# Nanobody substitutions against a DUF1579 family protein

## Sequences and site

Target, a DUF1579 family protein from Endozoicomonas (possibly a single domain): MLWQNVLRTFVGEFRVQSHIYRDNEKCTFPGVQTGALVNNGRGVMAQYIANSAEAEPVRMQGMLTYNSSKSRFECAWAGSNVEGIVYYHGQLENEKLVLSQATSDSDRRVMTTEFLDDDHFNVLLNPGMTFPDYQSVSEFSRL

Starting binder, a 113-residue nanobody (VHH): EVQLVESGGGVVQPGGSLRLSCVASRITFRRYLMAWYRQTPGNQRDWLATISGLGSTTYADSVKGRFTVSRDNAKNTVYLQMNSLRPEDTALYYCRDERNGYWGQGTLVTVSS

The predicted pose of the binder on its target:
Amino acid sequence: MLWQNVLRTFVGEFRVQSHIYRDNEKCTFPGVQTGALVNNGRGVMAQYIANSAEAEPVRMQGMLTYNSSKSRFECAWAGSNVEGIVYYHGQLENEKLVLSQATSDSDRRVMTTEFLDDDHFNVLLNPGMTFPDYQSVSEFSRL
Amino acid sequence: EVQLVESGGGVVQPGGSLRLSCVASRITFRRYLMAWYRQTPGNQRDWLATISGLGSTTYADSVKGRFTVSRDNAKNTVYLQMNSLRPEDTALYYCRDERNGYWGQGTLVTVSS
């Protein structure tokens, strides 16, 4: 799967269904994401809006790029529920894009995209590299 | 519409094992996020485990280490391997298509001392 094809997968409008797992409970909520090619096809700019359990909607913006000189994907996200920018980088591994948080802490988050077909993918968030279970999974369906 | 059919329930002694199966009727099975739940009389269905289309799993703390969810996408089937069973695991077990909200009919597991 060429890196250009990976970027194009995130282009378009998506219905998102997010599942959060805590203790022995699961919580589900809807969202929408849009993505557009930017920088002459070298990146994807995304906007995400979700109705979580919080009083205010979660709003996030991000960019995914491929860094050819380092042979890796790079991603940055900012949102209404975090301060600053959170950076990830990583690789495509078979049918998965595996991005690790760029931080010196040992508790790095891992964001994994599972590509199911051209119109469907899942994004899984693990709380750290030593935690095999995902804390959340979001199901994306292209509109 | 997805049809889900559980099987493999039965009666087992404490400490025993059972393997449940859930067969789905649809061709695009691998895109389905699938889960197992259980229900005792008078209670809501409790989430136990979820498995993604590519095999990533997460478990409720109450079953972690004892239960294992797996899938065979070529057979449109999800499995729940239950080990070290306890009387409190007695319940009706359901599989569920998490995206579309479809449930199976359930299969009964009884753990009797």

The site lies mostly on β-strands of the target, where Tyr21, Leu116 and Val137 sit among charged residues such as Lys26, Glu114 and Glu139. The starting nanobody meets it with all three CDRs and part of the framework. Residues are numbered sequentially along each chain, not by an antibody scheme.

All structures and binding effects described here are computed predictions, not laboratory measurements. Each variant is built from and compared with the current lead, initially the starting design.

## The CDRs across the strands

The first variant is T50A/E98R. Binder Thr50 in CDR2 rests against target Tyr21, while Glu98 in CDR3 forms a salt bridge with target Lys26 and a backbone hydrogen bond to Gln17. Predicted affinity decreases sharply, and the nanobody cannot be placed reliably. Charge reversal beside Lys26 is a plausible cause, although alanine may also leave Tyr21 less well covered.

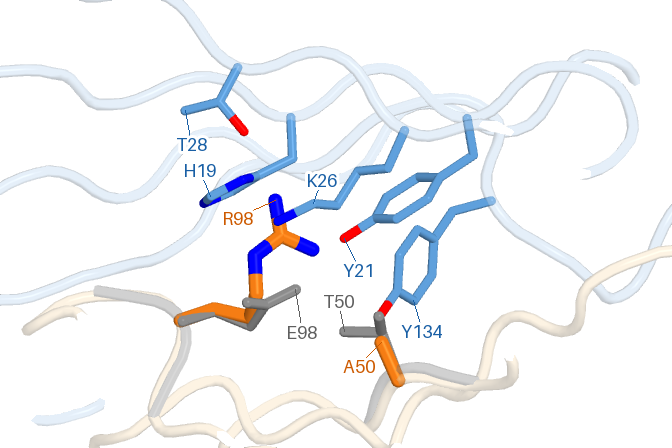
T50A/E98R laid onto the earlier design's pose near target Tyr21 and Lys26, with old side chains gray, new ones orange and target residues blue. Each close-up shows one of several predicted models, with close polar atoms joined by dashes; a bond that most other predictions lack is treated as absent in the text.

In S52Y/R96Q, binder Ser52 in CDR2 is a hydrogen-bond partner of target Glu114, and Arg96 in CDR3 lies near the like-charged target Lys26. This is a far poorer predicted binder, with an uncertain binding mode. Glutamine should relieve the repulsion, so crowding by tyrosine is the likelier problem, though the two effects are not separated.

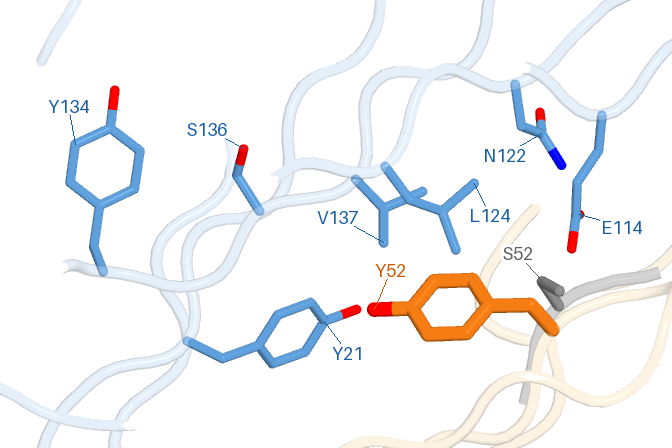
S52Y near target Glu114, Asn122 and Leu124.

R30W/R31K alters CDR1. Binder Arg30 forms a salt bridge with target Glu95 and a hydrogen bond to the Leu116 backbone, and Arg31 lies against and hydrogen-bonds to target His120. The variant ranks much lower. Trp30 finds no stable partner, Lys31 only grazes target Leu116 and Asp117, and binder Ser56 loses its backbone hydrogen bond to target Tyr134. Losing both arginines' polar contacts may loosen this edge.

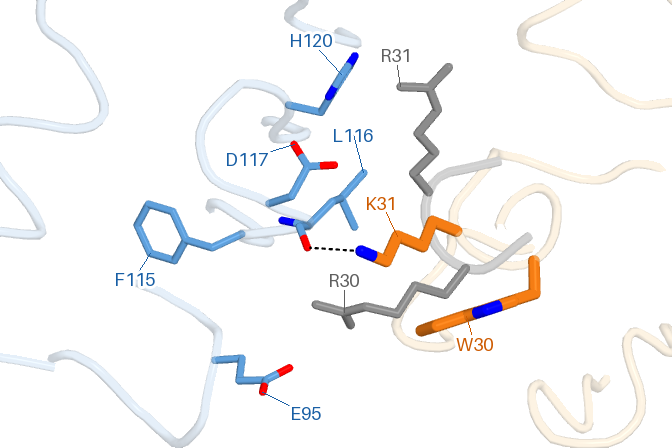
R30W/R31K near target Glu95, Leu116, Asp117 and His120.

T58R/E98Y replaces binder Thr58 in CDR2, which contacts target Tyr21, Asp133 and Tyr134 and hydrogen-bonds to the Tyr134 backbone, along with Glu98, the partner of target Lys26. The predicted effect is strongly negative, and no dependable pose emerges. Tyrosine cannot form the salt bridge, and arginine may be too long and polar for the space beside Tyr21.

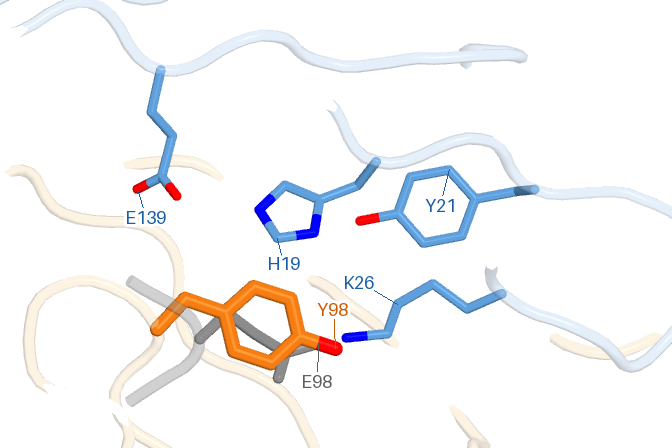
E98Y laid onto the earlier design's pose near target His19, Tyr21 and Lys26.

## CDR2 and its CDR3 partner

L54G removes the binder's CDR2 leucine that lies against target Lys96, Glu114 and Leu116. Predicted affinity decreases greatly. Gly54 makes backbone hydrogen bonds to Lys96 and Glu114, but binder Arg30 loses its salt bridge to target Glu95, and Ser56 disengages from target Tyr134. In this setting, the new bonds apparently do not repay the lost contacts, and the starting design remains the current lead.

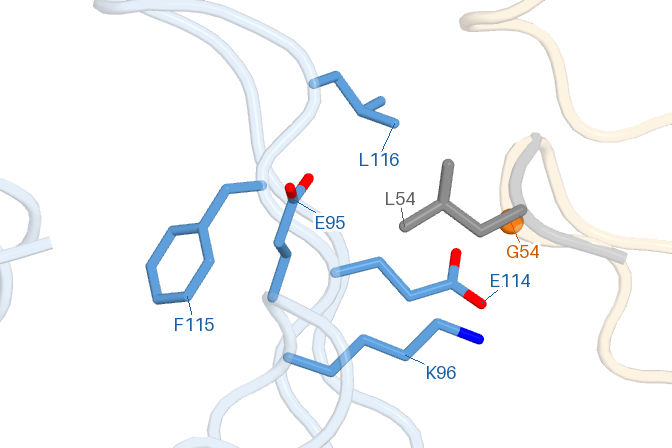
L54G near target Lys96, Glu114 and Leu116.

L54G/T58I repeats that substitution and also replaces binder Thr58, the contact for target Tyr21, Asp133 and Tyr134. It is a better predicted binder and becomes the current lead, carrying both substitutions forward. Gly54 makes the same backbone bonds, and Ile58 settles against target Tyr21 and Gln135. Framework residues Asp46 and Trp47 engage target Asn24, while binder Arg30 releases target Glu95 and Leu116, and binder Tyr37 loses its bond to Lys26.

Comparison with L54G alone credits the recovery to T58I, whose larger nonpolar side chain probably covers Tyr21 better and supports a shifted pose. Whether it would help with Leu54 retained is untested.

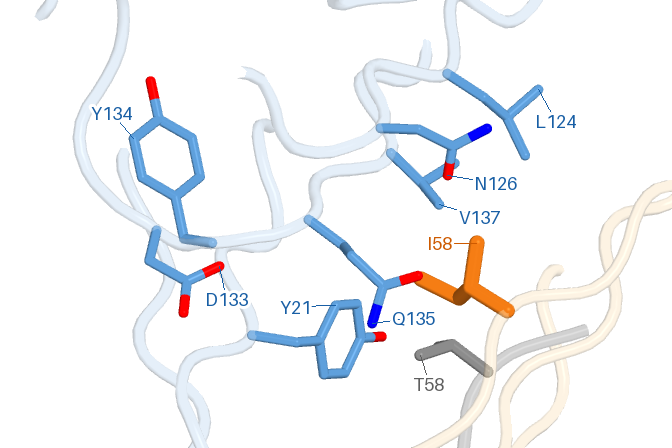
T58I near target Tyr21, Tyr134 and Gln135.

In the current lead, binder Ser56 hydrogen-bonds to target Lys96 and Glu114 and touches Leu124, while binder Glu98 hydrogen-bonds to target Tyr21 and pairs with Lys26. S56K/E98L replaces both. It ranks far lower, and its placement is uncertain. Lys56 could be repelled by target Lys96, and Leu98 can make neither of glutamate's polar interactions.

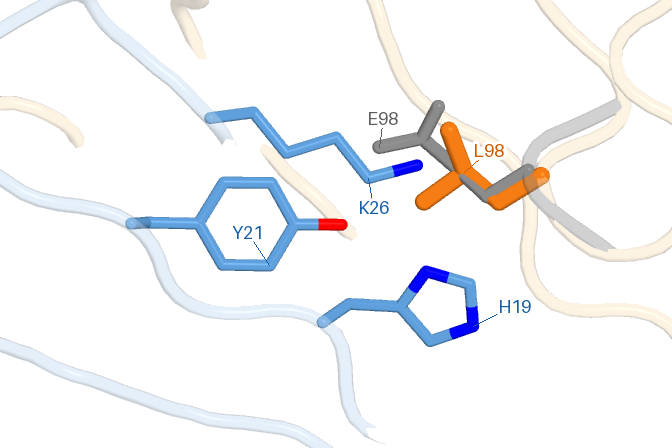
E98L laid onto the earlier design's pose near target His19, Tyr21 and Lys26.

S52K/E98Y changes binder Ser52, bonded to target Glu114, and again Glu98, bonded to target Tyr21 and Lys26. Predicted affinity decreases steeply, with no trustworthy model of the complex. Lysine might complement Glu114 in charge yet be too large here, and the missing acid at position 98 could equally explain the result.

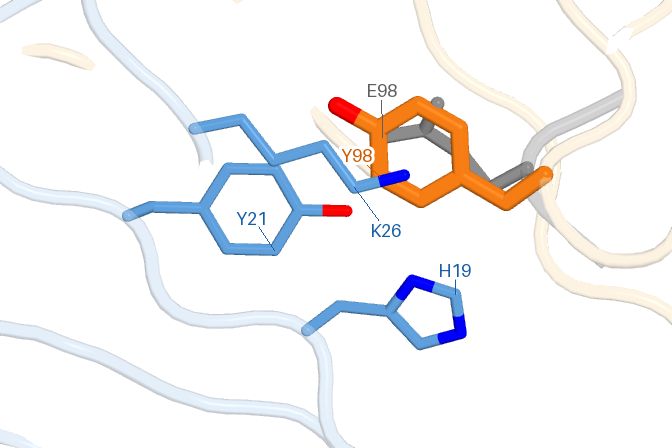
E98Y, from S52K/E98Y, laid onto the earlier design's pose near target Tyr21 and Lys26.

## The His120 edge and the Lys26 contact

R31Y/S56R replaces binder Arg31, which contacts target His120, and Ser56, which bridges target Lys96 and Glu114. The result is a much poorer predicted binder. Tyr31 lies against target Leu116, Asp117 and His120 and hydrogen-bonds to Asp117. Arg56 retains the Leu124 contact but bonds to target Asn126 in place of Lys96 and Glu114, and the framework trades contacts around target Asn24 and Lys26. Losing the serine's bonds or the positive charge near Asp117 may outweigh the gains.

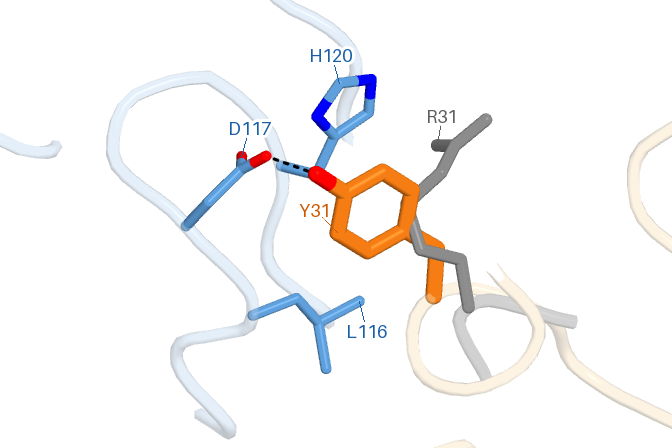
R31Y near target Leu116, Asp117 and His120.

R31Y/R96Y pairs the same change at the His120 contact with replacement of binder Arg96, still close to target Lys26. Here the predicted effect is large and negative. Tyr31 bonds to target Asp117 but leaves His120, Tyr96 only brushes Lys26, and framework hydrogen bonds to target Asn24 disappear. R31Y is common to both poor results, which casts suspicion on it without isolating it.

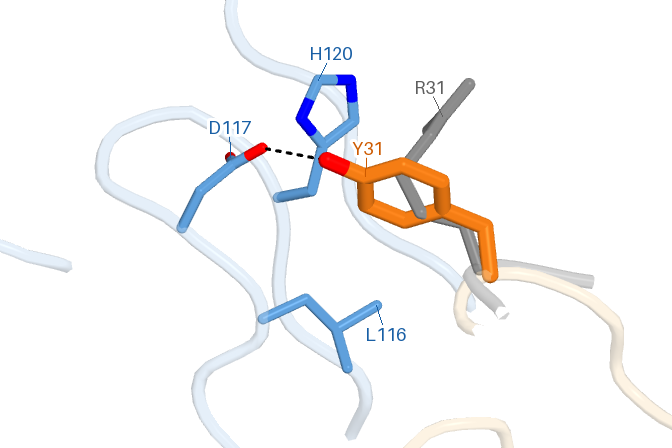
R31Y, from R31Y/R96Y, near target Leu116, Asp117 and His120.

E98D shortens the binder's acidic side chain that engages target Tyr21 and Lys26. Predicted affinity is essentially unchanged, and Glu98 stays. Asp98 preserves both interactions and adds a backbone hydrogen bond to Lys26. The carboxylate seems to matter more than its reach, consistent with the poor results of every variant lacking it, although those all carry a second substitution.

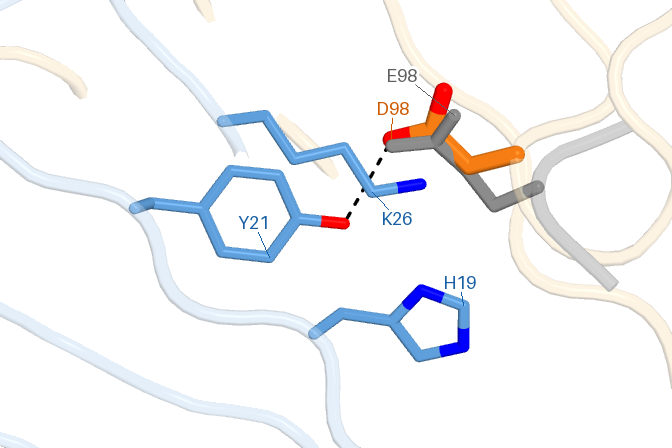
E98D near target His19, Tyr21 and Lys26.

## Around Glu114 and Val137

S52G removes the binder hydroxyl that hydrogen-bonds to target Glu114. Predicted affinity increases, and S52G joins L54G/T58I in the current lead. Gly52 makes only slight contact with target Glu114 and Asn122, but the backbones of binder Gly53 and Ser56 now bond to Glu114, and Ile58 extends to target Val137. The Asp46 and Trp47 contacts with target Asn24 are lost. Glycine probably lets the loop sit closer and present its backbone to the carboxylate, which also fits the poor showing of larger residues here.

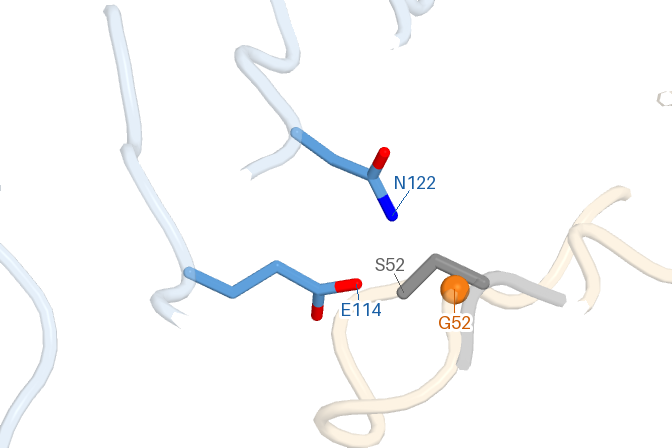
S52G near target Glu114 and Asn122.

L33E/T50G targets binder Leu33 in CDR1, which rests on target His19, Val137 and Glu139, and Thr50, now hydrogen-bonded to target Tyr21. The variant ranks far lower and cannot be positioned with confidence. Glu33 would put a negative charge beside Glu139 in place of a nonpolar contact, while Gly50 cannot keep the hydroxyl's bond. Either may be responsible.

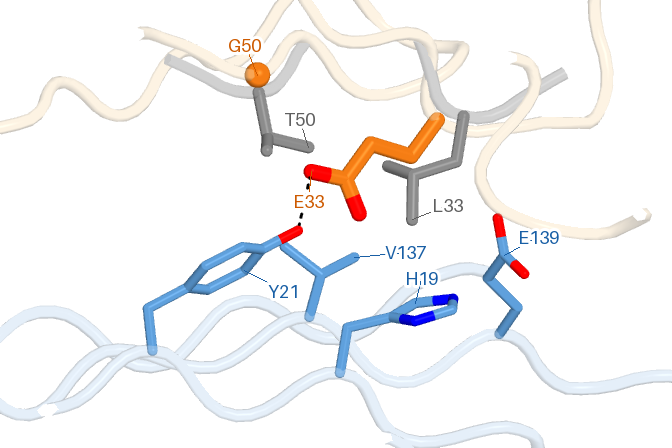
L33E/T50G near target His19, Tyr21, Val137 and Glu139.

G52Q/G53R adds side chains to binder Gly52, which skims target Glu114 and Asn122, and Gly53, whose backbone bonds to Glu114. The predicted effect is severely negative, leaving the binding mode unresolved. The added bulk probably obstructs the loop's approach or disfavors a conformation that glycine permits.

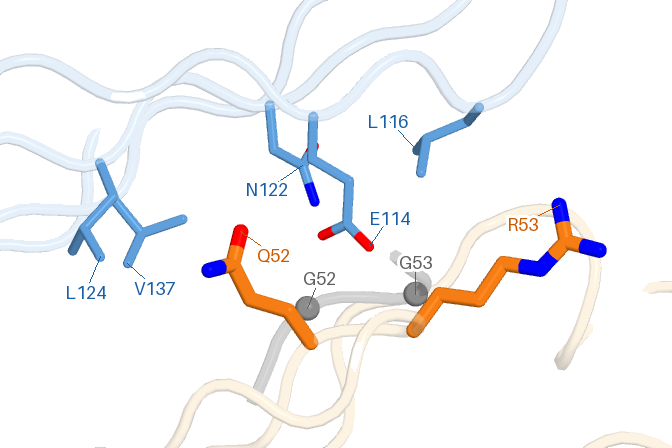
G52Q/G53R near target Glu114, Leu116 and Asn122.

L33A trims binder Leu33, the contact for target His19, Val137 and Glu139. It is a poorer predicted binder, and Leu33 is retained. Ala33 offers only a backbone hydrogen bond to Glu139, while binder Thr50, Ile58 and Glu98 pick up contacts with target Val137, Ser136 and His19, respectively. These adjustments apparently fall short of replacing the leucine's nonpolar bulk.

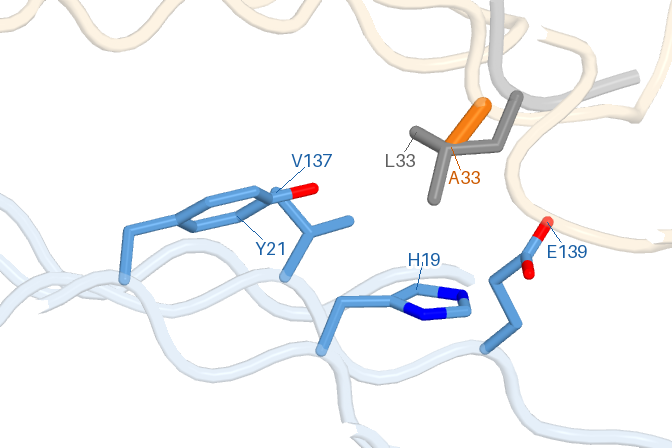
L33A near target His19, Val137 and Glu139.

## Beside Asp117 and Tyr21

R31K replaces binder Arg31, which now lies against target Leu116 and His120. The variant ranks about level with the current lead and is not carried forward. Lys31 exchanges those contacts for a salt bridge with target Asp117, and the framework regains contact with target Asn24. Either basic residue appears acceptable. This points to R30W as the liability in R30W/R31K, although that variant had a different background.

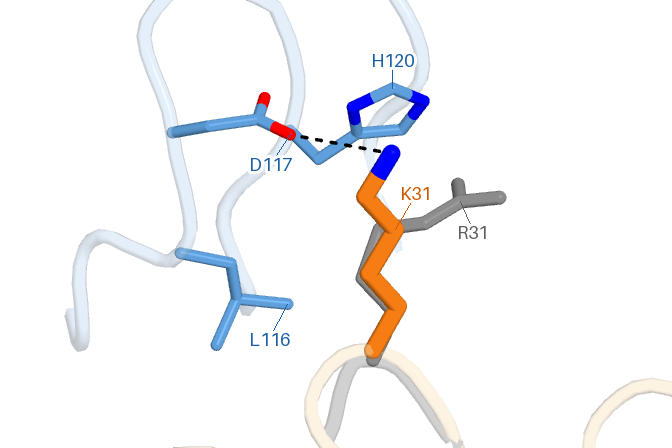
R31K near target Leu116, Asp117 and His120.

R31K/I58L repeats that substitution and replaces binder Ile58, which contacts target Tyr21, Gln135 and Val137. The predicted effect is again neutral, and neither change is kept. Lys31 pairs with target Asp117, and Leu58 keeps the isoleucine's partners while reaching target Leu124, Asn126 and Ser136. The broader contact brings no evident gain, suggesting that either aliphatic residue fills this space adequately.

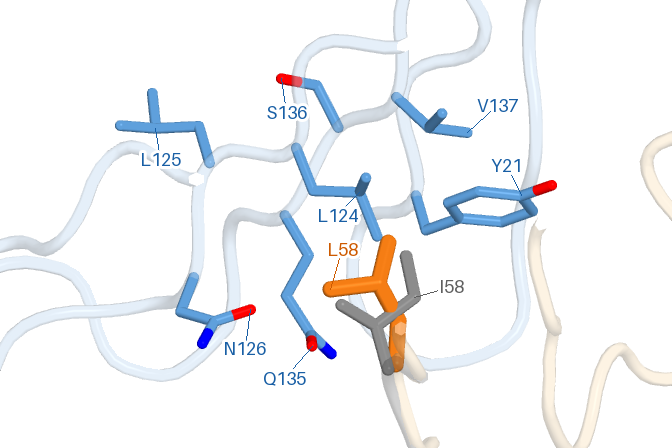
I58L near target Tyr21, Leu124, Gln135 and Val137.

## The interface as a whole

The best design carries S52G/L54G/T58I, all in CDR2. It is a far better predicted binder than the starting nanobody, and its interface is modelled with confidence.

Final sequence: EVQLVESGGGVVQPGGSLRLSCVASRITFRRYLMAWYRQTPGNQRDWLATIGGGGSTIYADSVKGRFTVSRDNAKNTVYLQMNSLRPEDTALYYCRDERNGYWGQGTLVTVSS

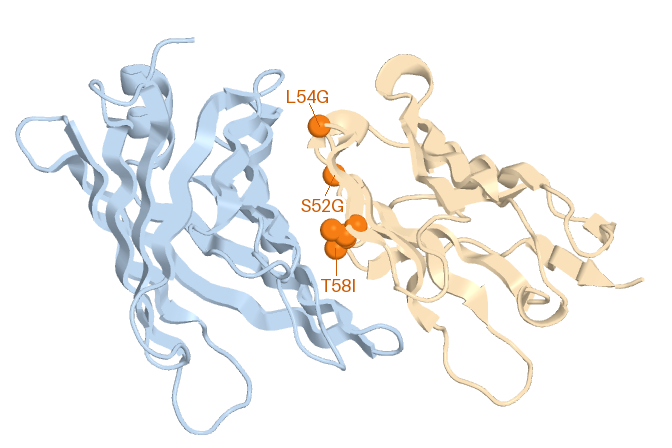
The final complex, with the target pale blue, the binder pale orange and side chains that differ from the start shown as orange spheres.

The predictions favor a compact CDR2, with glycines at binder positions 52 to 55, whose backbone works with Ser56 to hydrogen-bond to target Glu114 and Lys96. Gly54 is favored only in company with a nonpolar residue at position 58, where isoleucine or leucine covers target Tyr21 and Val137. Binder Leu33 supplies nonpolar bulk over target His19 and Val137, and Thr50 offers Tyr21 a hydroxyl. Position 98 suits glutamate or aspartate, facing target Lys26 and Tyr21, and position 31 suits arginine or lysine, beside target Leu116 and Asp117.

The predictions disfavor shrinking Leu33 or introducing Gly54 alone. On the less direct evidence of paired substitutions, they also argue against large side chains at binder positions 52, 53 and 56, tyrosine at 31, an acid at 33, and loss of the negative charge at 98.